# Side-chain changes in a minibinder against a Chloroflexota phosphatase-domain protein

## The starting design and its pose

The starting design was an 87-residue minibinder directed at a tyrosine-specific protein phosphatase domain-containing protein from Chloroflexota. The target sequence may represent a single domain of that protein.

Target: MTLTHIPLGAPGQVYRSPMPFSRFDANGRLLKAYQDAGVQVVVMLSSDAEGLERAGKDLRKAYAAAGMQVIYFPIEDFGVPGDLKGLNEALNAAIAQALTGKHLAVHCLAGLGRTGMFLALMARRLLRVNGRRAIEYVREYLPGAVQTEEQTQLVIEDRG

Starting design: NVPLTPADEALRAEILEFLAEVERRAERGEDAGAEDVADYVEDQLRFFEHQRSKNGASPEDPHNQAFRAELERRLREFEERQRRAQQ

The two are predicted to dock like this:
């Protein structure tokens, strides 16, 4: 799976991707695709440790070297965040960047579960739809988005 | 050898149905995005194995191995069909 545009109605384009340099980016070309698409902000939902293990890279250093700002909010694979205040801060930061016209890429490892959850939460706020509709919307562009029942429930019960 | 739970069976069925639909679209000559299909299948297999591990299944569990083998076989056949369709 590659860089996918998720139309969220903001002047800044929001993209989904898998983790650059991981098995889901075996040719290592995804970071260049970010640059070619004009991505200026990366929402990194994987930890530094996961990036080292799965991509063999200090990903935040790579993004910084490419001139990209990083919104760092690590979530456990197949999990949900325990820090809901931090989640809301990351969402607010990402939405603010998109509203100012900056292009964003959101990734975890495969770009489906954690990434799908985050994108659905952004859709709730930017498109002003309920959580169930937000998940359906993201899945129109990204089949398999939002994996676990807990991730689904977090999107549905979100109050932002 | 850990028996499949109803949740395991449901996820397996969902993955197989996705692949079957992609195969049907390819038979109709529709572009299904072979690289994206492979990534989806691998990630959903990771999810299946994660779910199984909660019940004590190792990655080498016979049900896990059999499902991986089936998905890999069908994915190879799908990729070959897509490659020929683009020629």
């Amino acid at each position: 799976m590659t860089l996918t545009h998720i139309p969220l109605g903001a002047p800044g384009q929001v993209y989904r991707s898998p983790m650059p340099f991981s098995r889901f980016d075996a040719n290592g070309r995804l970071l260049k695709a970010y640059q070619d698409a004009g991505v200026q902000v990366v929402v990194m939902l994987s930890s530094d440790a996961e990036g080292l293990e799965r991509a063999g890279k200090d990903l935040r250093k790579a993004y910084a070297a490419a001139g990209m700002q990083v919104i760092y909010f690590p979530i456990e694979d197949f999990g949900v965040p325990g820090d809901l205040k931090g989640l809301n801060e990351a969402l607010n930061a990402a939405i603010a960047q998109a509203l100012t016209g900056k292009h964003l890429a959101v990734h975890c490892l495969a770009g489906l579960g954690r990434t799908g959850m985050f994108l659905a939460l952004m859709a709730r706020r930017l498109l002003r739809v309920n959580g169930r509709r937000a998940i359906e919307y993201v899945r129109e562009y990204l089949p398999g988005a939002v994996q676990t029942e807990e991730q689904t429930q977090l999107v549905i019960e979100d109050r932002g | 050898n850990v028996p499949l739970t109803p949740a395991d069976e449901a996820l397996r069925a969902e993955i197989l149905e996705f692949l079957a639909e992609v195969e049907r679209r390819a038979e109709r000559g529709e572009d299904a995005g072979a690289e994206d299909v492979a990534d989806y299948v691998e990630d959903q297999l990771r999810f299946f194995e994660h779910q199984r591990s909660k019940n004590g299944a190792s990655p080498e569990d016979p049900h896990n191995q059999a499902f991986r083998a089936e998905l890999e076989r069908r994915l190879r056949e799908f990729e070959e069909r897509q490659r020929r369709a683009q020629q």

All structures and outcomes described here were predicted by computation, and none was checked by experiment.

The binder laid its second helix across several target loops. Binder Asp36, Asp39 and Tyr40 rested on target Met1, Phe24 and Leu112, respectively, and binder Glu42 paired with target Arg23. Binder Asp43 and Gln44 both hydrogen-bonded to target Gln147. Further along, binder Arg46, Phe47 and His50 gathered around target Phe78.

## The contact face of helix 2

The first candidate carried F47Q, replacing a binder ring that lay against target Phe78, Gln147 and Thr148. With this change, the predicted affinity fell sharply, and no reliable pose emerged. Glutamine probably could not supply the broad nonpolar surface that phenylalanine offered this patch.

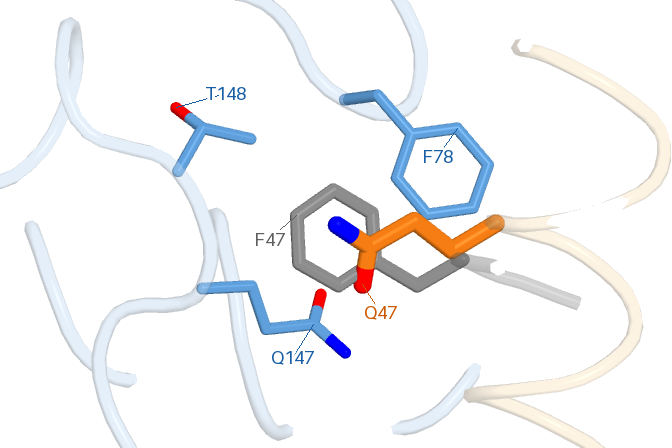
F47Q beside target Phe78, Gln147 and Thr148, with the old side chain in gray, the new one in orange and target residues in blue. Only one of the repeated predictions is pictured each time, with dashes for its possible hydrogen bonds; some don't hold up in repeat predictions, and the text doesn't count them.

Y40D changed the binder tyrosine that rested on target Leu112. The candidate likely ranked far below the starting design as a binder, and its placement was uncertain. A short, charged aspartate would be expected to cover leucine poorly and to be costly to remove from water.

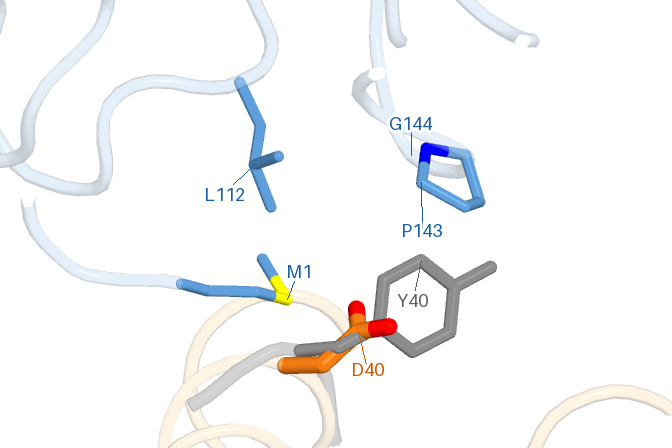
Y40D with target Met1, Leu112, Pro143 and Gly144.

R46W replaced the binder arginine that formed a salt bridge with target Asp77 and leaned on Phe78. The modelled association deteriorated greatly, leaving no dependable pose. Tryptophan cannot balance the charge of Asp77, and its rigid bulk may also have fitted badly.

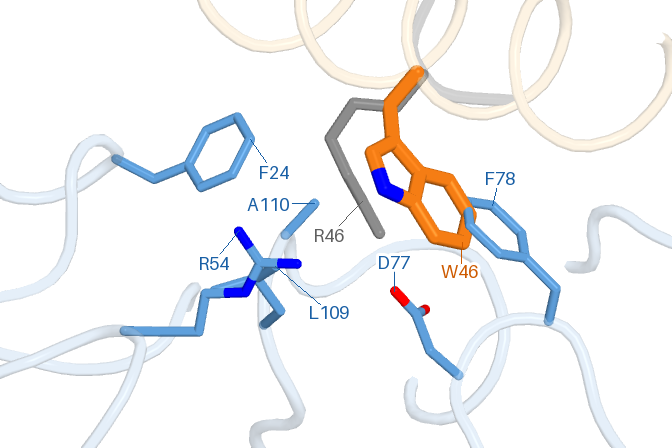
R46W, overlaid on the earlier design's pose, near target Phe24, Arg54, Asp77 and Phe78.

E42P altered the binder glutamate that lay against target Arg23 and formed a salt bridge with it. The predicted affinity rose, and this candidate became the best design so far. Pro42 only grazed target Arg23 and Phe24, but the surrounding contacts shifted. Binder Phe18 met target Pro143, and binder Asp39 exchanged its contact with target Phe24 for a salt bridge with Arg16, while binder Asp36 left target Met1. Proline tends to bend a helix, so it may have reseated the binder in a way that outweighed the lost ion pair.

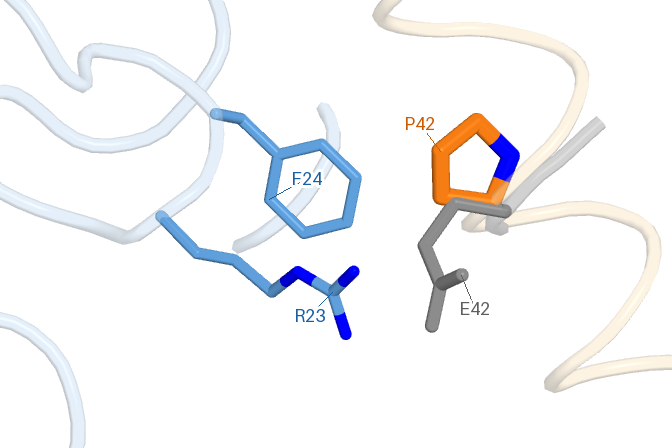
E42P beside target Arg23 and Phe24.

## Helix 1 and the Phe78 end of the site

F18W, made on the Pro42 design, enlarged the ring on binder helix 1 that touched target Pro143. The candidate was predicted to rank far below the best design so far. Trp18 still reached Pro143, but binder Gln44 lost its hydrogen bond to target Gln147. The larger ring may have nudged the neighboring helix out of position.

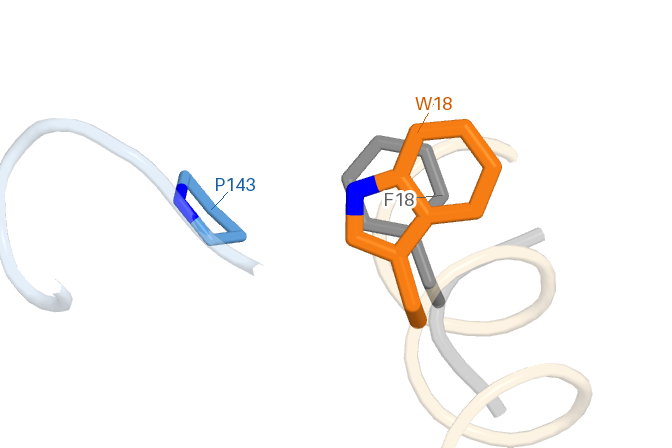
F18W beside target Pro143.

F47T put threonine in place of the binder ring contacting target Phe78, Gln147 and Thr148. The computed association weakened severely, and the binder could not be placed with confidence. Like glutamine, threonine probably left this patch without enough nonpolar cover, and its branched side chain is also less suited to a helix.

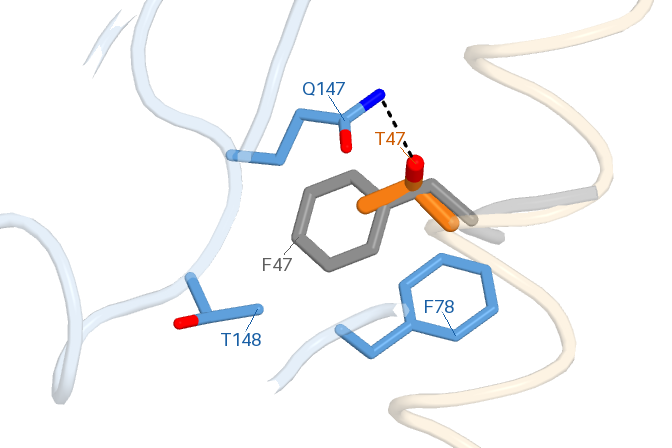
F47T with target Phe78, Gln147 and Thr148.

K54R changed a lysine on binder helix 2 that only brushed target Glu150. The predicted affinity increased, and the change was carried forward alongside E42P. Binder Arg54 formed a salt bridge with Glu150, which lies in a target helix. Since the charge was unchanged, the gain probably came from arginine's longer reach and its ability to donate hydrogen bonds in several directions.

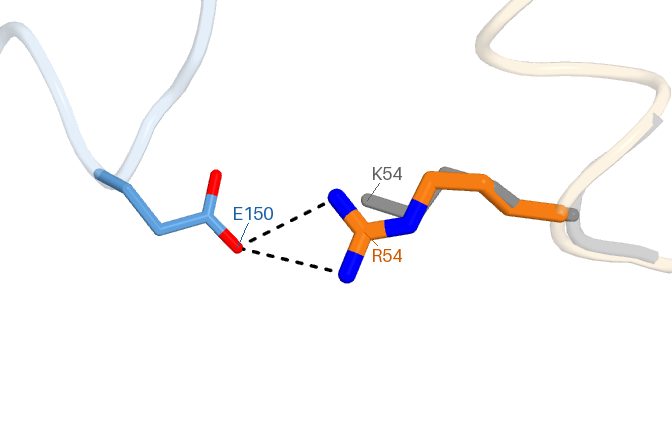
K54R beside target Glu150.

## The Pro143 and Arg23 edges

F18W was tried again, now with Pro42 and Arg54 in the binder, replacing the ring that lay on target Pro143. The candidate likely ranked far below the best design so far, and this time it had no reliable pose. The added salt bridge apparently could not compensate for the bulkier ring.

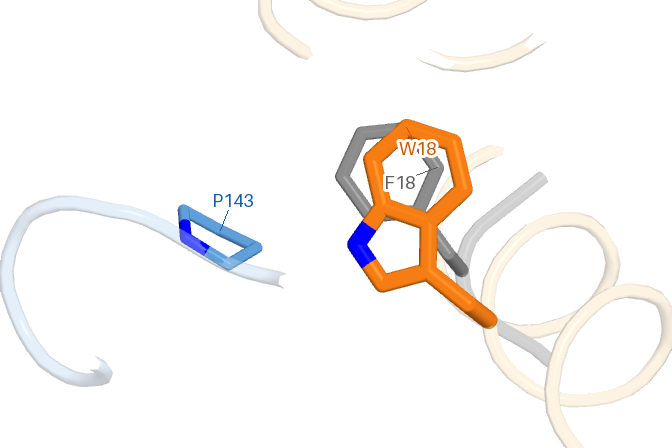
F18W near target Pro143.

E35F replaced a glutamate on binder helix 2 that made only glancing contact with target Met1 and Thr2. The modelled association deteriorated. Phe35 settled against target Leu142 and Pro143, a chemically reasonable pairing, so the contacts did not explain the decline.

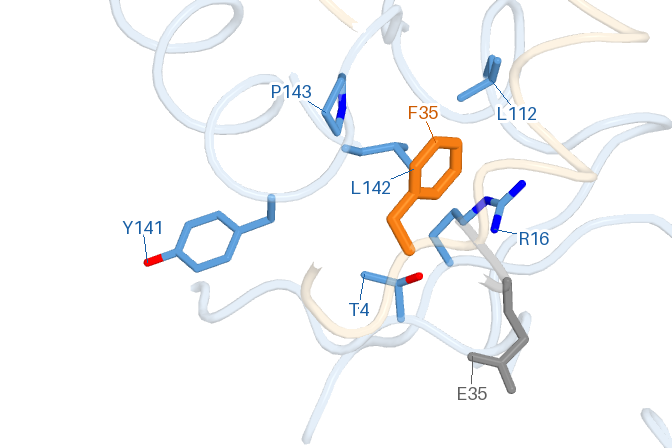
E35F, with the earlier binder overlaid on the new pose, near target Tyr141, Leu142 and Pro143.

P42E restored the original glutamate where binder Pro42 skimmed target Arg23 and Phe24. The predicted affinity dropped steeply. The salt bridge with Arg23 returned, binder Asp39 and Tyr40 regained target Phe24 and Leu112, and binder Phe18 left target Pro143. Together with the forward change, this suggested that the seating associated with proline mattered more than the Arg23 pair.

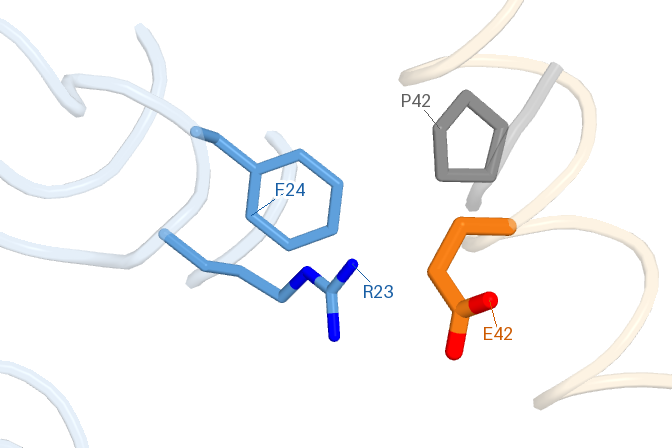
P42E beside target Arg23 and Phe24.

## The Phe78 patch and the loop around Gln147

F47Q was repeated on the design carrying Pro42 and Arg54, again removing the binder ring from target Phe78, Gln147 and Thr148. The candidate was predicted to rank far below the best design so far and gave no trustworthy pose. The apparent need for a large nonpolar side chain here had outlasted the changes elsewhere.

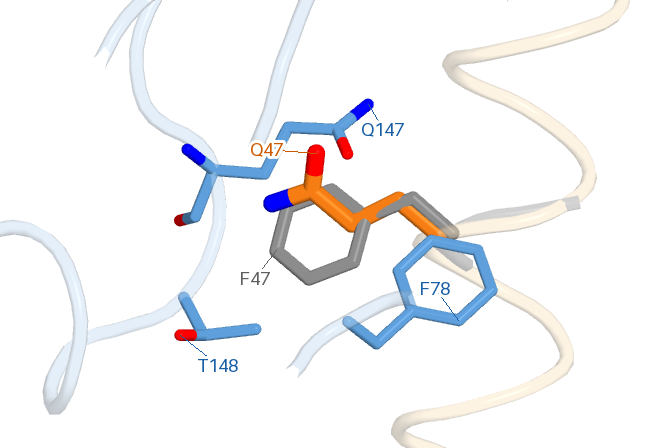
F47Q, overlaid on the earlier design's pose, with target Phe78, Gln147 and Thr148.

R46M replaced the binder arginine that paired with target Asp77 and lay on Phe78, close to the like charge of the target's own Arg54. The computed association worsened greatly, and no pose was well defined. Methionine is flexible and would avoid any charge repulsion, yet it fared poorly, as tryptophan had. Neither can pair with Asp77, which pointed to the lost salt bridge as the shared cause.

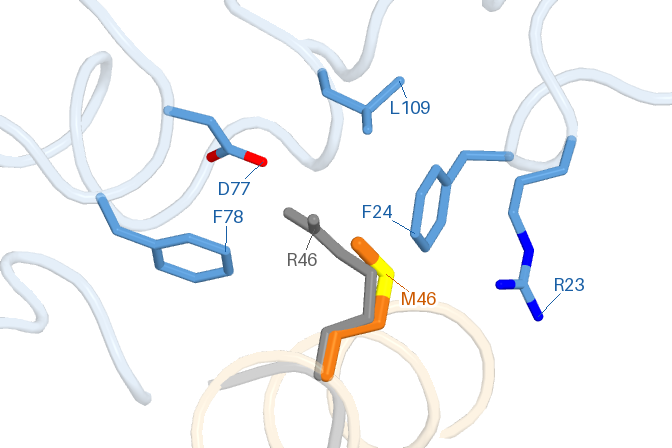
R46M near target Asp77, Phe78 and Leu109.

F18D placed a small acid at the binder position touching target Pro143. The predicted affinity fell, though less severely than with tryptophan. Asp18 kept the contact, binder Val22 joined it on Pro143, and binder Arg25 hydrogen-bonded to the backbone of target Glu140 and Tyr141. Binder Arg46 also moved away from target Arg54. However, binder Tyr40, which by then rested on Pro143, lost that contact, and binder Asp43 left target Leu112. Both the smaller and the larger replacement at position 18 thus seemed to disturb helix 2.

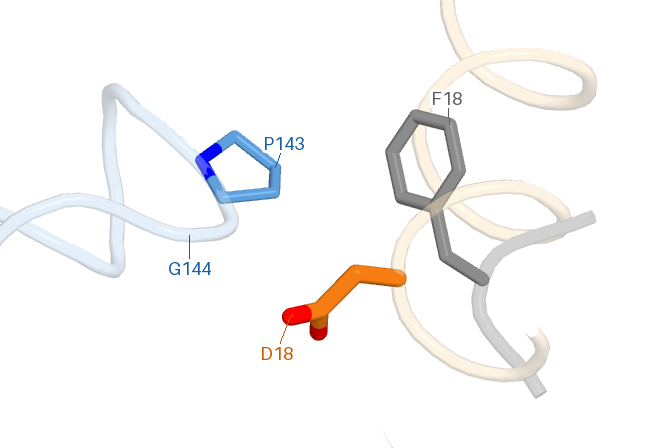
F18D beside target Pro143 and Gly144.

Q44S shortened the binder glutamine that hydrogen-bonded to target Gln147. The candidate likely ranked far below the best design so far, and its pose was unresolved. Serine can form hydrogen bonds but was probably too short to make this one.

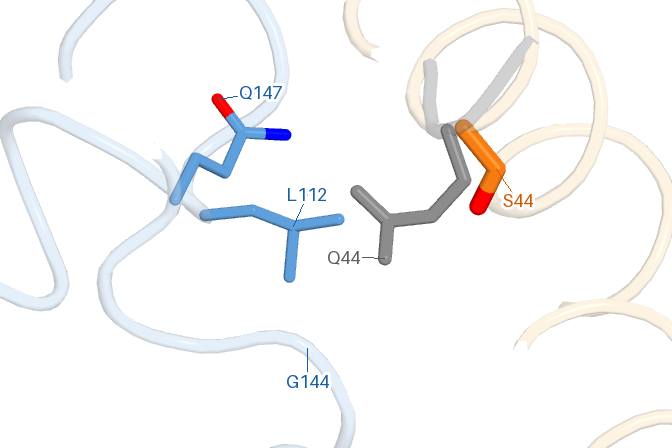
Q44S, overlaid on the earlier design's pose, with target Leu112, Gly144 and Gln147.

D43E lengthened the binder aspartate that lay against target Phe24, Ala110 and Leu112 and hydrogen-bonded to Gln147. The modelled association improved, and the change was kept. Glu43 preserved all of these contacts, and binder Asp39 returned to target Phe24. The extra methylene may have allowed a more comfortable fit, and glutamate also suits a helix better than aspartate does.

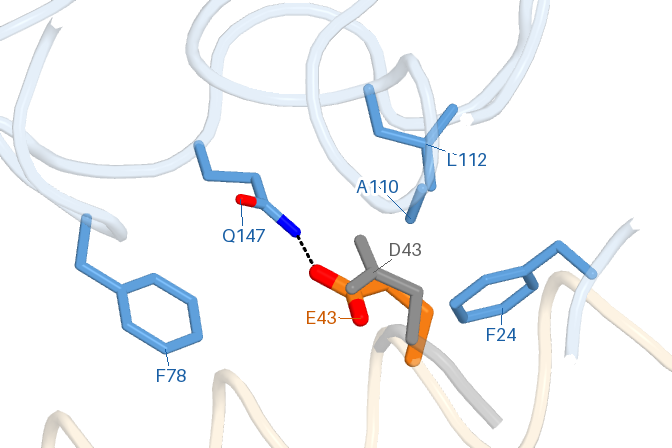
D43E among target Phe24, Phe78, Ala110, Leu112 and Gln147.

## The interface as a whole

The best design overall carried E42P/D43E/K54R. It was predicted to bind far better than the starting design, with a confidently modelled interface.

Final design: NVPLTPADEALRAEILEFLAEVERRAERGEDAGAEDVADYVPEQLRFFEHQRSRNGASPEDPHNQAFRAELERRLREFEERQRRAQQ

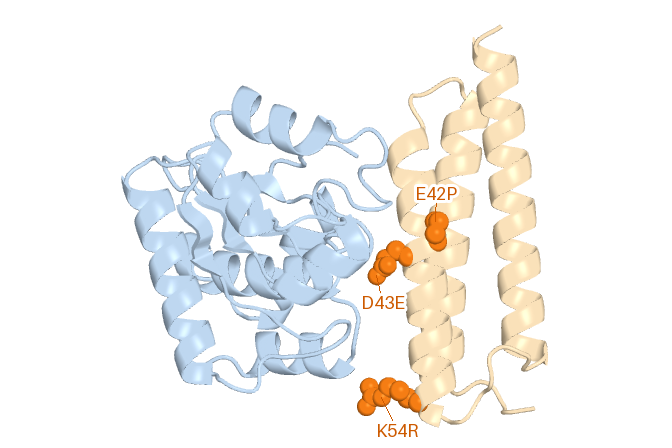
The final complex, with the target in pale blue, the binder in pale orange and the side chains that differ from the start as orange spheres.

Against this target, the predictions favored a helix presenting Phe47 to the target's Phe78 patch and two basic residues, Arg46 and Arg54, to target Asp77 and Glu150. Target Gln147 was best served by polar side chains with enough reach, binder Glu43 and Gln44. Target Pro143 was covered by the rings of binder Phe18 and Tyr40, and proline was preferred over glutamate at binder position 42. Binder Asp39 and His50 also made contact but were never varied.

The predictions argued against polar replacements for binder Phe47, nonpolar ones for Arg46, serine at 44, aspartate at 18 or 40, and tryptophan at 18. Neither a new nonpolar contact from position 35 nor a salt bridge to target Arg23 brought a predicted gain, so an added contact was best judged by how the whole binder sat.